# Recognition of a Flavobacteriaceae phosphoribosylpyrophosphate synthetase by an antibody Fv

The starting design was an antibody Fv set against a phosphoribosylpyrophosphate synthetase from Flavobacteriaceae, possibly a single domain of it.

Target sequence: MILSSHKTILEDIQIAKENGFAVDFLFKDNIIYDRATNKGYTKNDCVLVEYCRYEGLNDPSDVSILFLIACDDGIKGCLSNNYGIYADIDLMQFALSLRSQYQESS

Starting design: VH: EVQLVQSGAEVKKPGASVKVSCKASGYTFTDYQIHWVRQAPGQGLEWIGGIVPGSGNTIYRRKFQGRVTMTADTSTSTVYMELSSLRSEDTAVYYCARRERGSLDYWGQGTLVTVSS VL: DVQVTQSPSSLSASVGDRVTITCRSSQSLLWLGKYNRLSWYLHKPGKAPQLLIYEASNRASGVPDRFSGSGSGTDFTLTISSLQPEDFATYYCMQALQYPLTFGQGTKVEIK

Predicted structure:
Amino acid sequence: MILSSHKTILEDIQIAKENGFAVDFLFKDNIIYDRATNKGYTKNDCVLVEYCRYEGLNDPSDVSILFLIACDDGIKGCLSNNYGIYADIDLMQFALSLRSQYQESS
Amino acid sequence: EVQLVQSGAEVKKPGASVKVSCKASGYTFTDYQIHWVRQAPGQGLEWIGGIVPGSGNTIYRRKFQGRVTMTADTSTSTVYMELSSLRSEDTAVYYCARRERGSLDYWGQGTLVTVSS
Amino acid sequence: DVQVTQSPSSLSASVGDRVTITCRSSQSLLWLGKYNRLSWYLHKPGKAPQLLIYEASNRASGVPDRFSGSGSGTDFTLTISSLQPEDFATYYCMQALQYPLTFGQGTKVEIK
Repeated sequence: MILSSHKTILEDIQIAKENGFAVDFLFKDNIIYDRATNKGYTKNDCVLVEYCRYEGLNDPSDVSILFLIACDDGIKGCLSNNYGIYADIDLMQFALSLRSQYQESS
Repeated sequence: EVQLVQSGAEVKKPGASVKVSCKASGYTFTDYQIHWVRQAPGQGLEWIGGIVPGSGNTIYRRKFQGRVTMTADTSTSTVYMELSSLRSEDTAVYYCARRERGSLDYWGQGTLVTVSS
Repeated sequence: DVQVTQSPSSLSASVGDRVTITCRSSQSLLWLGKYNRLSWYLHKPGKAPQLLIYEASNRASGVPDRFSGSGSGTDFTLTISSLQPEDFATYYCMQALQYPLTFGQGTKVEIK
């Protein structure tokens, strides 16, 4: 486990990059995309490795979440969301529906 | 009731192209990659490539690079594989298959492509 | 490229026999410290291949209990505990750690 709610999301993004989660993922229409290459990944191409929630610096109710995701072609990266006016419920459902490394397959 | 239904058998001359379709049903089409595998007479299984239907991204085995094109039509839940500059050694049964977490869990019925003079 | 090699290339067996097929990879297929990226397929002439085992040891839906997979890393085994008439076929392993996806050369199981 490399994420901690005692750190800021910005600190943990940097730590994640140092641990090989260097891709910045974007979410659109139930696909995540590598921002640099525009390559897309379905939820069945990926595993959720870890996630963590963070409070905002100015308002404790301004919650952010960071997902660490590994994909079938060997890339790893970060996907983030927040609960403000830009919260994306479909992103949350996508990320939480991924097979989790912590949970055994049945 | 996941199903992958392929187009019918094709007979082609050397140098021609063939386009095989694979229609998916019984699941959310854009949630899974579709891959293509062939078997020539007397040979084992050979992976050709795959496509992510929602994004259109493809990956091809090097020996087919430049001769194969895979496309997807999300409105009809259909993937196409086109193989050009056909040779006699391209005679094979061509299968589409759905990729689930590294495995190929559901397969189409196969499409025989015969290349002869 | 990752190479996978099956042994034996063919075998003869009787109904009721225990059959063991091995697949050896040129490099470890263990992904993320947990997932062995190897699967087993059954193939009969004129029919589509059928997934038997995924991630080395998990039976696919609808696959009978007599089929089991084992192994990790580089060495994998498919076992058929009591061979049935419908099991005479060619068996393939496939690695999915890296592209290109690669199959073993196949193991033909024939009636004795």

Antibody residues carry the prefix H: (heavy chain) or L: (light chain), and unprefixed residues belong to the target. Numbering runs sequentially along each chain. All structures and effects on binding were computed, and none was tested by experiment.

CDR-H1 lay against Thr42 and the short helix from Lys43 to Asp45, while CDR-H2 met the strand residues Tyr33, Lys39 and Gly40. From CDR-H3, H:Arg101 reached the target's Arg99. CDR-L1 covered a patch around Val47 and Ala70 with L:Trp31, L:Leu32 and L:Tyr35. Salt bridges joined H:Asp31 to Lys43, L:Arg37 to Asp72 and L:Glu55 to Arg99.

Each variant was made from, and compared with, the best design so far, called the parent.

## 1. Valine at H:57

Mutating H:Asn57 to Val made the modelled interface deteriorate sharply, and the parent was kept. The asparagine had rested against Lys39 and hydrogen-bonded to the Gly40 backbone. Valine's side chain cannot form that bond, a plausible cause, although the variant could not be placed reliably enough to check.

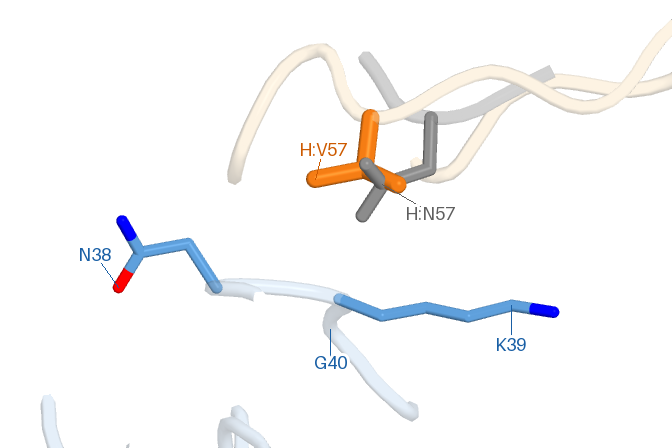
H:Asn57 to Val, with the old side chain in gray, the new in orange and target residues Asn38, Lys39 and Gly40 in blue. Here and below, any dashes link polar atoms that lie close in one sampled model; the text follows the consensus of the predictions, so the two can differ.

## 2. Mutations in CDR-H1, H3 and L1

With H:Gln33 to Asn, H:Glu100 to Arg and L:Tyr35 to Phe, the modelled interface deteriorated severely. In the parent, H:Gln33 hydrogen-bonded to Asp45, H:Glu100 grazed Asn44, and L:Tyr35 lay against Val47 and Arg99. The shorter amide, reversed charge and missing hydroxyl could each have mattered, but no dependable binding geometry emerged to separate them.

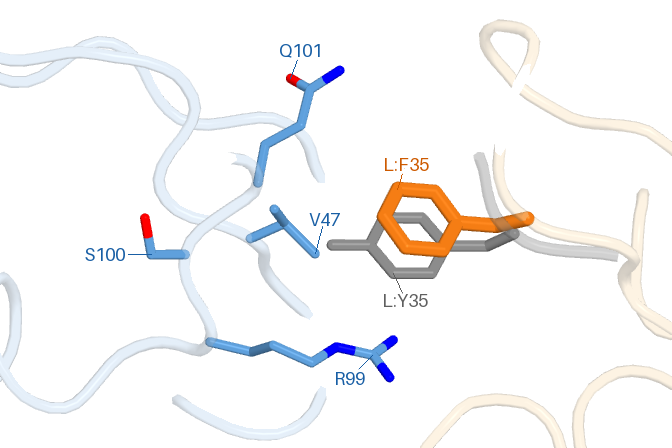
L:Tyr35 to Phe near Val47 and Arg99, with the variant superimposed on the parent's pose.

## 3. Histidine at H:101

H:Arg101 to His improved the modelled interface and was carried forward. The arginine had pressed against the target's Arg99, bringing positive charges together. Histidine kept that packing, settled against Asn44 and hydrogen-bonded to its backbone through both side chain and main chain. The shorter, mostly neutral ring probably relieved repulsion while fastening CDR-H3 to the helix.

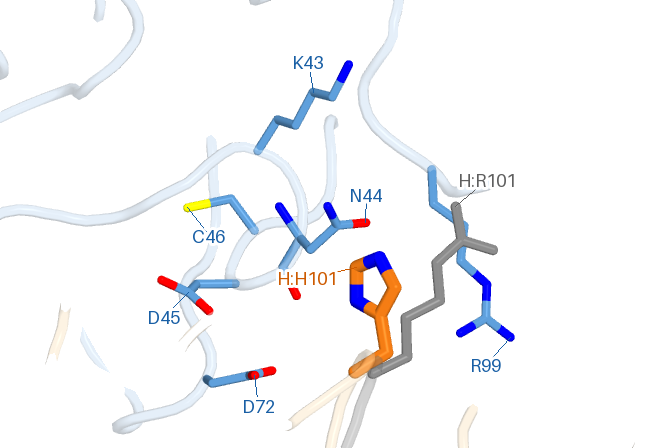
H:Arg101 to His among Lys43, Asn44, Asp45 and Arg99.

## 4. Alanine at H:55

After H:Ser55 to Ala, the modelled interface improved, and this variant became the parent. Serine had packed against Tyr33 alone, whereas alanine also met Ile31. These strand residues offer a largely nonpolar surface, which presumably suited a methyl group better than a hydroxyl that is costly to remove from water.

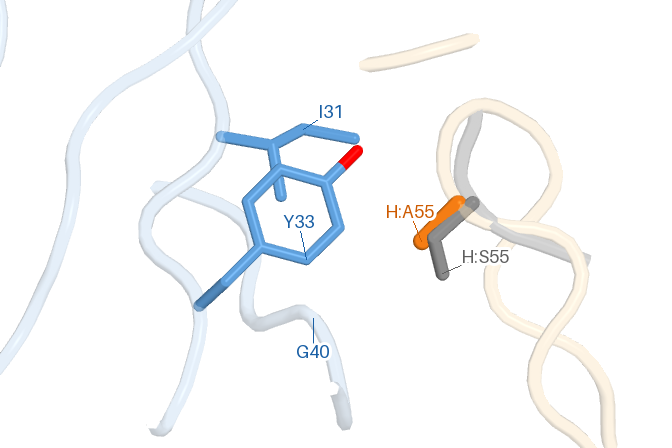
H:Ser55 to Ala beside Ile31, Tyr33 and Gly40.

## 5. Mutations in CDR-H2, H3 and L1

Combining H:Asn57 to Ser, H:His101 to Arg and L:Trp31 to Phe caused the modelled interface to deteriorate. Serine preserved the contacts with Lys39 and Gly40, and H:Val52 gained packing on Gly40. Arginine, however, gave up the Asn44 bonds and returned a positive charge to the vicinity of Arg99. Phenylalanine reached only Ala70, where tryptophan had also covered Val47, Cys71 and Asp72. Either loss could have been responsible.

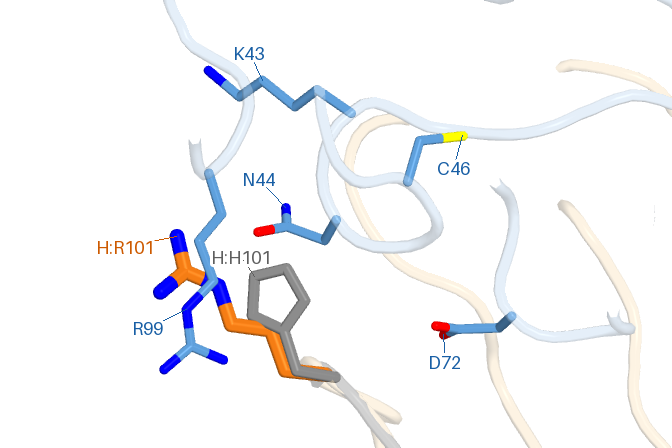
H:His101 to Arg near Asn44, Asp72 and Arg99.

## 6. Leucine at H:32

The modelled interface deteriorated greatly on mutation of H:Tyr32 to Leu. Leucine still lay against Asn44, but neighbouring H:Asp31 lost its salt bridge to Lys43 and its backbone hydrogen bond to Asn44. The aromatic ring may therefore have held CDR-H1 in shape, a role that its own contact would not reveal.

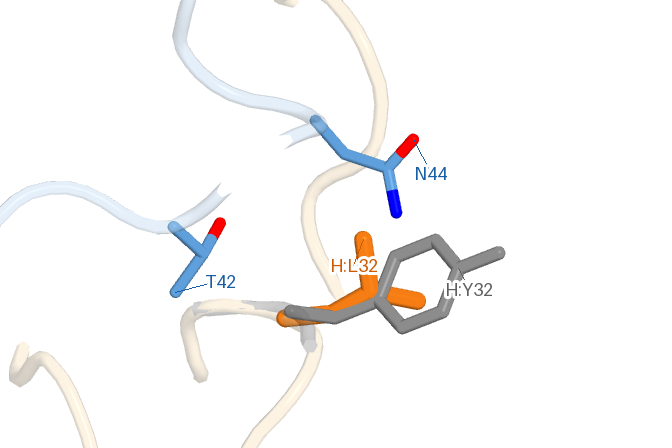
H:Tyr32 to Leu next to Thr42 and Asn44.

## 7. Mutations at H:55, H:101 and L:34

This variant carried H:Ala55 to Ser, H:His101 to Arg and L:Lys34 to Arg, and its modelled interface deteriorated. The heavy-chain reversions removed the Ile31 packing and the histidine's bonds to Asn44, and restored the like-charge pairing with Arg99. L:Arg34 packed against Gln101 and bonded to its backbone, apparently too little to compensate.

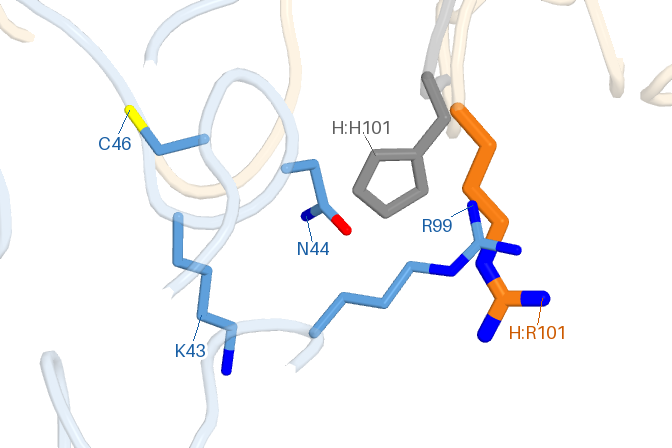
H:His101 to Arg with Lys43, Asn44, Cys46 and Arg99.

## 8. Arginine at L:34

On its own, L:Lys34 to Arg left the modelled interface essentially unchanged and was not retained. Lysine had only brushed Ser100 and Gln101, while arginine again gained packing and a hydrogen bond at Gln101. L:Arg37 also came near the like-charged Arg99, perhaps offsetting the gain. This result pointed to the heavy-chain reversions as the cost in variant 7.

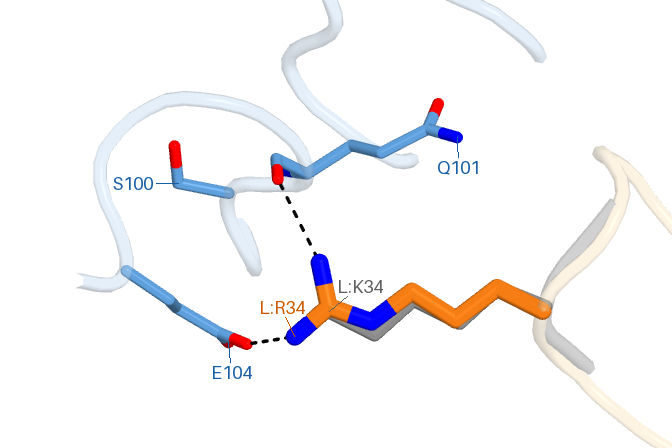
L:Lys34 to Arg beside Ser100, Gln101 and Glu104.

## 9. Mutations at H:33, H:55 and L:37

Together, H:Gln33 to Arg, H:Ala55 to Leu and L:Arg37 to Asn brought a steep deterioration of the modelled interface. The variant found no trustworthy placement, so its contacts were unknown. Larger side chains may have crowded the sites where glutamine bonded to Asp45 and alanine fitted against Ile31 and Tyr33. Asparagine also removed a positive charge that had lain in marginal contact with Asp72.

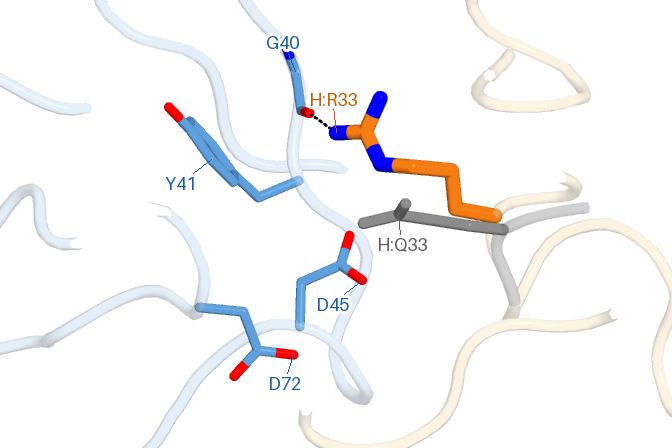
H:Gln33 to Arg near Gly40, Tyr41, Asp45 and Asp72.

## 10. Threonine at H:52

H:Val52 to Thr made little difference to the modelled interface, and valine stayed. It had skimmed Gly40 and Thr42, and the similarly shaped threonine did the same while just reaching Asp45. The added hydroxyl formed no hydrogen bond with the target, which may explain the indifference.

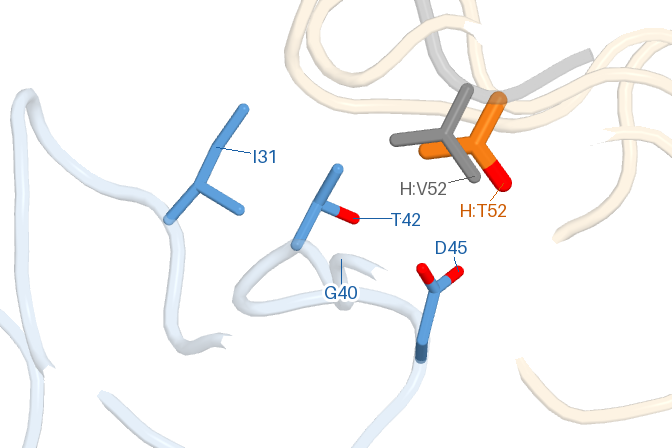
H:Val52 to Thr among Ile31, Gly40, Thr42 and Asp45.

## 11. Histidine at H:30

The modelled interface held steady with H:Thr30 to His, which was not adopted. Both residues made only glancing contact with Thr42, suggesting a rim position with room for a ring but little for it to engage.

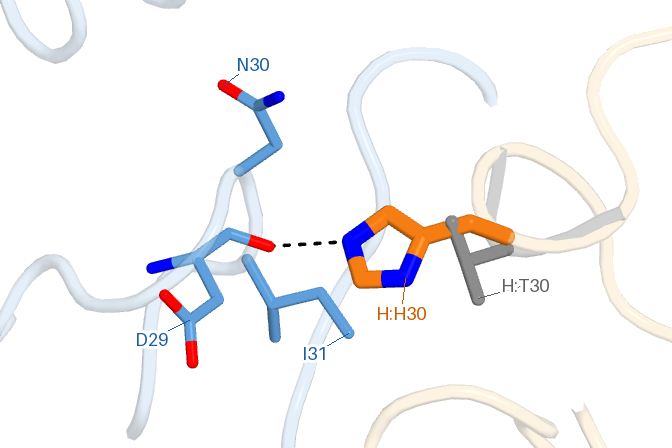
H:Thr30 to His with the target's Asp29, Asn30 and Ile31.

## 12. Lysine at L:99

With L:Tyr99 to Lys, the modelled interface neither improved nor deteriorated appreciably, so tyrosine remained. It had packed against Asp73, and lysine kept that contact while adding a salt bridge. An ion pair on a loop may repay little more than the cost of desolvating its charges and ordering the lysine.

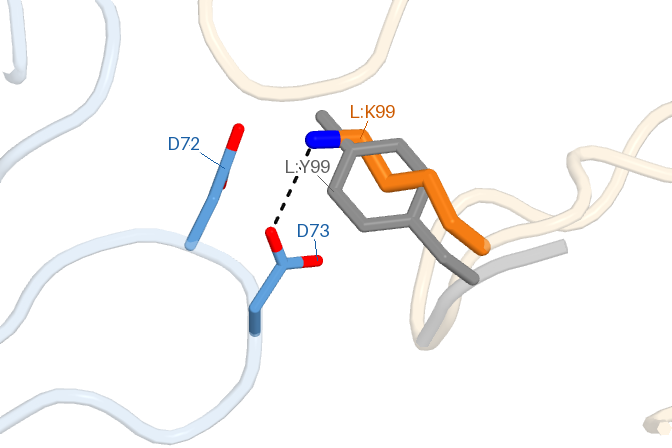
L:Tyr99 to Lys beside Asp72 and Asp73.

## 13. Lysine at H:99

Changing H:Arg99 to Lys left the modelled interface much as it was, and the parent stood. Each residue formed a salt bridge with Asp72, so a positive charge seemed sufficient here, whichever group carried it.

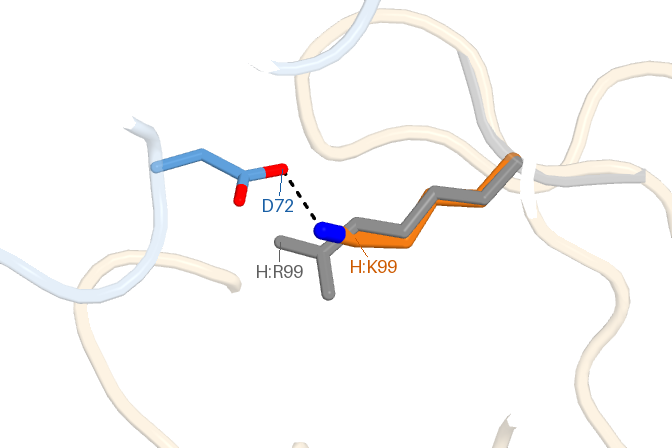
H:Arg99 to Lys opposite Asp72.

## 14. Mutations in CDR-H2, H3 and L3

H:Asn57 to Ser, H:Glu100 to Ile and L:Ala96 to Ser jointly improved the modelled interface, and all passed into the parent. Isoleucine packed against Asn44, which glutamate had scarcely reached. H:Ser57 kept the Gly40 backbone bond but let go of Lys39, and L:Ser96, like alanine, only grazed Asp72. Elsewhere, H:Val52 closed onto Gly40 and L:Arg37 approached Arg99.

Better packing at the helix, with less negative charge facing an aspartate-rich site, was a reasonable explanation, but none of these mutations was tested alone.

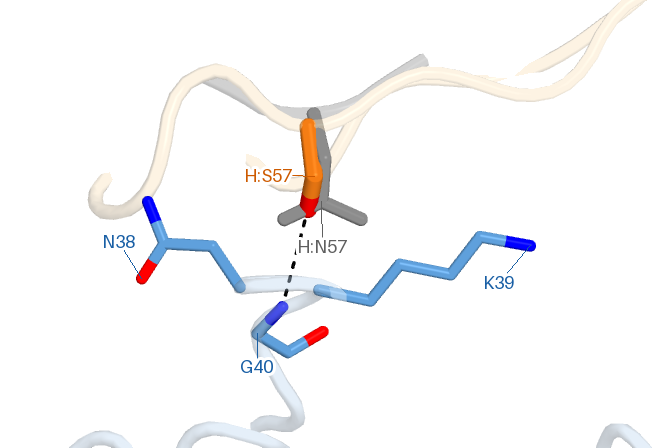
H:Asn57 to Ser alongside Asn38, Lys39 and Gly40.

## 15. Mutations in CDR-H2 and H3

The modelled interface deteriorated drastically with H:Gly54 to Lys, H:Ala55 to Arg and H:Arg99 to Gln. Long cationic side chains replaced the small residues facing Ile31 and Tyr33, and glutamine removed the charge that had paired with Asp72. Both crowding and the lost ion pair were plausible causes, but the predicted complex was too uncertain to show either.

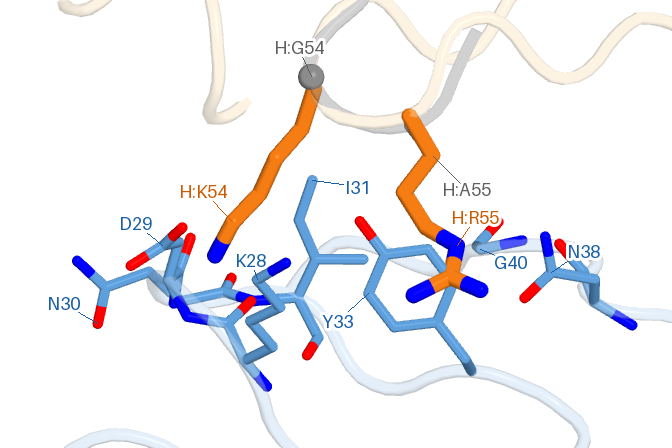
H:Ala55 to Arg and H:Gly54 to Lys near Ile31 and Tyr33, with the variant superimposed on the parent's pose.

## 16. Lysine at H:33

H:Gln33 to Lys made the modelled interface deteriorate. Lysine still packed against Asp45 and exchanged glutamine's hydrogen bond for salt bridges to Asp45 and Asp72, so the contacts alone did not explain the result. Possibly the charge was costly to bury where H:Arg99 and L:Arg37 already paired with Asp72.

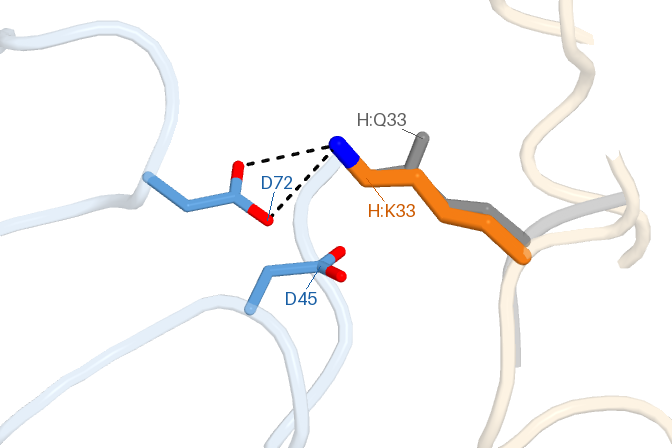
H:Gln33 to Lys with Asp45 and Asp72.

## 17. Mutations at H:32, H:99 and L:32

When H:Tyr32 to Ala, H:Arg99 to Lys and L:Leu32 to Pro were combined, the modelled interface deteriorated heavily. Alanine lost the packing on Asn44. Proline, which lacks a backbone NH, lost leucine's main-chain bond to Gln101 and its close fit against Val47 and Ala70. L:Arg37 still touched Asp72 but no longer formed a salt bridge. H:Lys99 kept its own bridge and had been harmless alone, leaving alanine and proline the likelier causes.

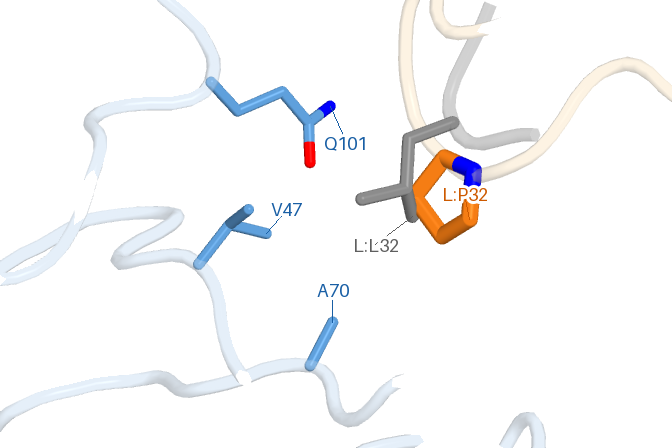
L:Leu32 to Pro beside Val47, Ala70 and Gln101.

## 18. Mutations at H:31, H:57 and L:37

A variant bearing H:Asp31 to Gly, H:Ser57 to Asp and L:Arg37 to Lys showed a deterioration of the modelled interface. Glycine preserved the backbone bonds to Thr42 and Asn44 but forfeited the Lys43 salt bridge, and L:Lys37 lost the Asp72 bridge while staying near Arg99. H:Asp57 held the Gly40 bond and met Lys39, yet H:Val52 slipped from Gly40 and H:Ala55 from Ile31. The lost ion pairs and looser CDR-H2 packing may both have contributed.

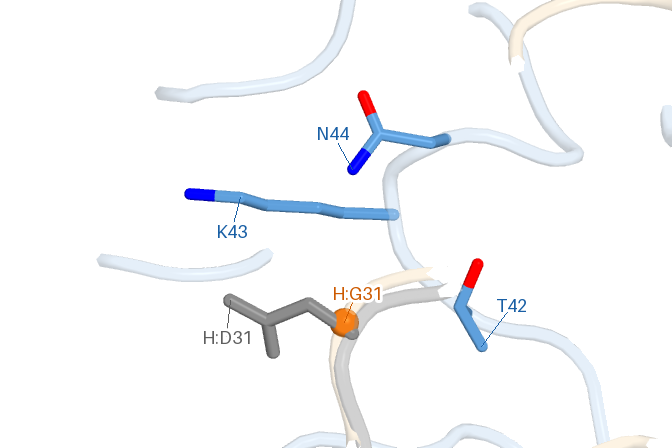
H:Asp31 to Gly next to Thr42, Lys43 and Asn44.

## The resulting design and the target's preferences

The best design was variant 14, whose modelled interface was confidently predicted and greatly improved over the start. It carried H:Ser55 to Ala, H:Asn57 to Ser, H:Glu100 to Ile, H:Arg101 to His and L:Ala96 to Ser.

Final design: VH: EVQLVQSGAEVKKPGASVKVSCKASGYTFTDYQIHWVRQAPGQGLEWIGGIVPGAGSTIYRRKFQGRVTMTADTSTSTVYMELSSLRSEDTAVYYCARRIHGSLDYWGQGTLVTVSS VL: DVQVTQSPSSLSASVGDRVTITCRSSQSLLWLGKYNRLSWYLHKPGKAPQLLIYEASNRASGVPDRFSGSGSGTDFTLTISSLQPEDFATYYCMQSLQYPLTFGQGTKVEIK

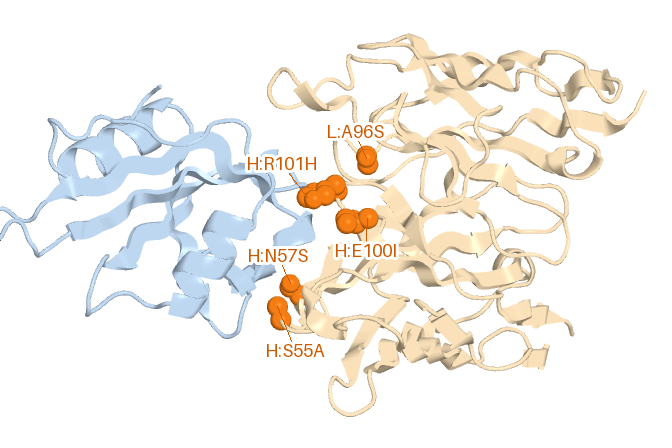
The whole final complex, with the target in pale blue, the antibody in pale orange and side chains that differ from the start as orange spheres.

The predictions favored a close, hydrogen-bonded grip on the target's short helix: an acid at H:31 for Lys43, tyrosine at H:32 against Asn44, and neutral glutamine at H:33 for Asp45. At H:101 they preferred histidine, which bonded to the Asn44 backbone and, in the final design, to Arg99. Nonpolar isoleucine at H:100 suited this site too, though its separate contribution was unknown.

Along the strands, the models favored a small nonpolar residue at H:55 for Ile31 and Tyr33, and a short polar one at H:57 for the Gly40 backbone. The best design also kept bulky L:Trp31, L:Leu32 and L:Tyr35 over the Val47 and Ala70 patch, a cation at H:99 and arginine at L:37 for Asp72, and L:Glu55 for Arg99. Those light-chain residues were varied only in combinations or, for L:Glu55, not at all.

The predictions disfavored positive charge at H:33 or H:101, valine at H:57 and loss of the ring at H:32. Extra polar contacts from L:34 or L:99 brought no evident gain. Fit and backbone hydrogen bonding appeared to count for more on this surface than additional salt bridges.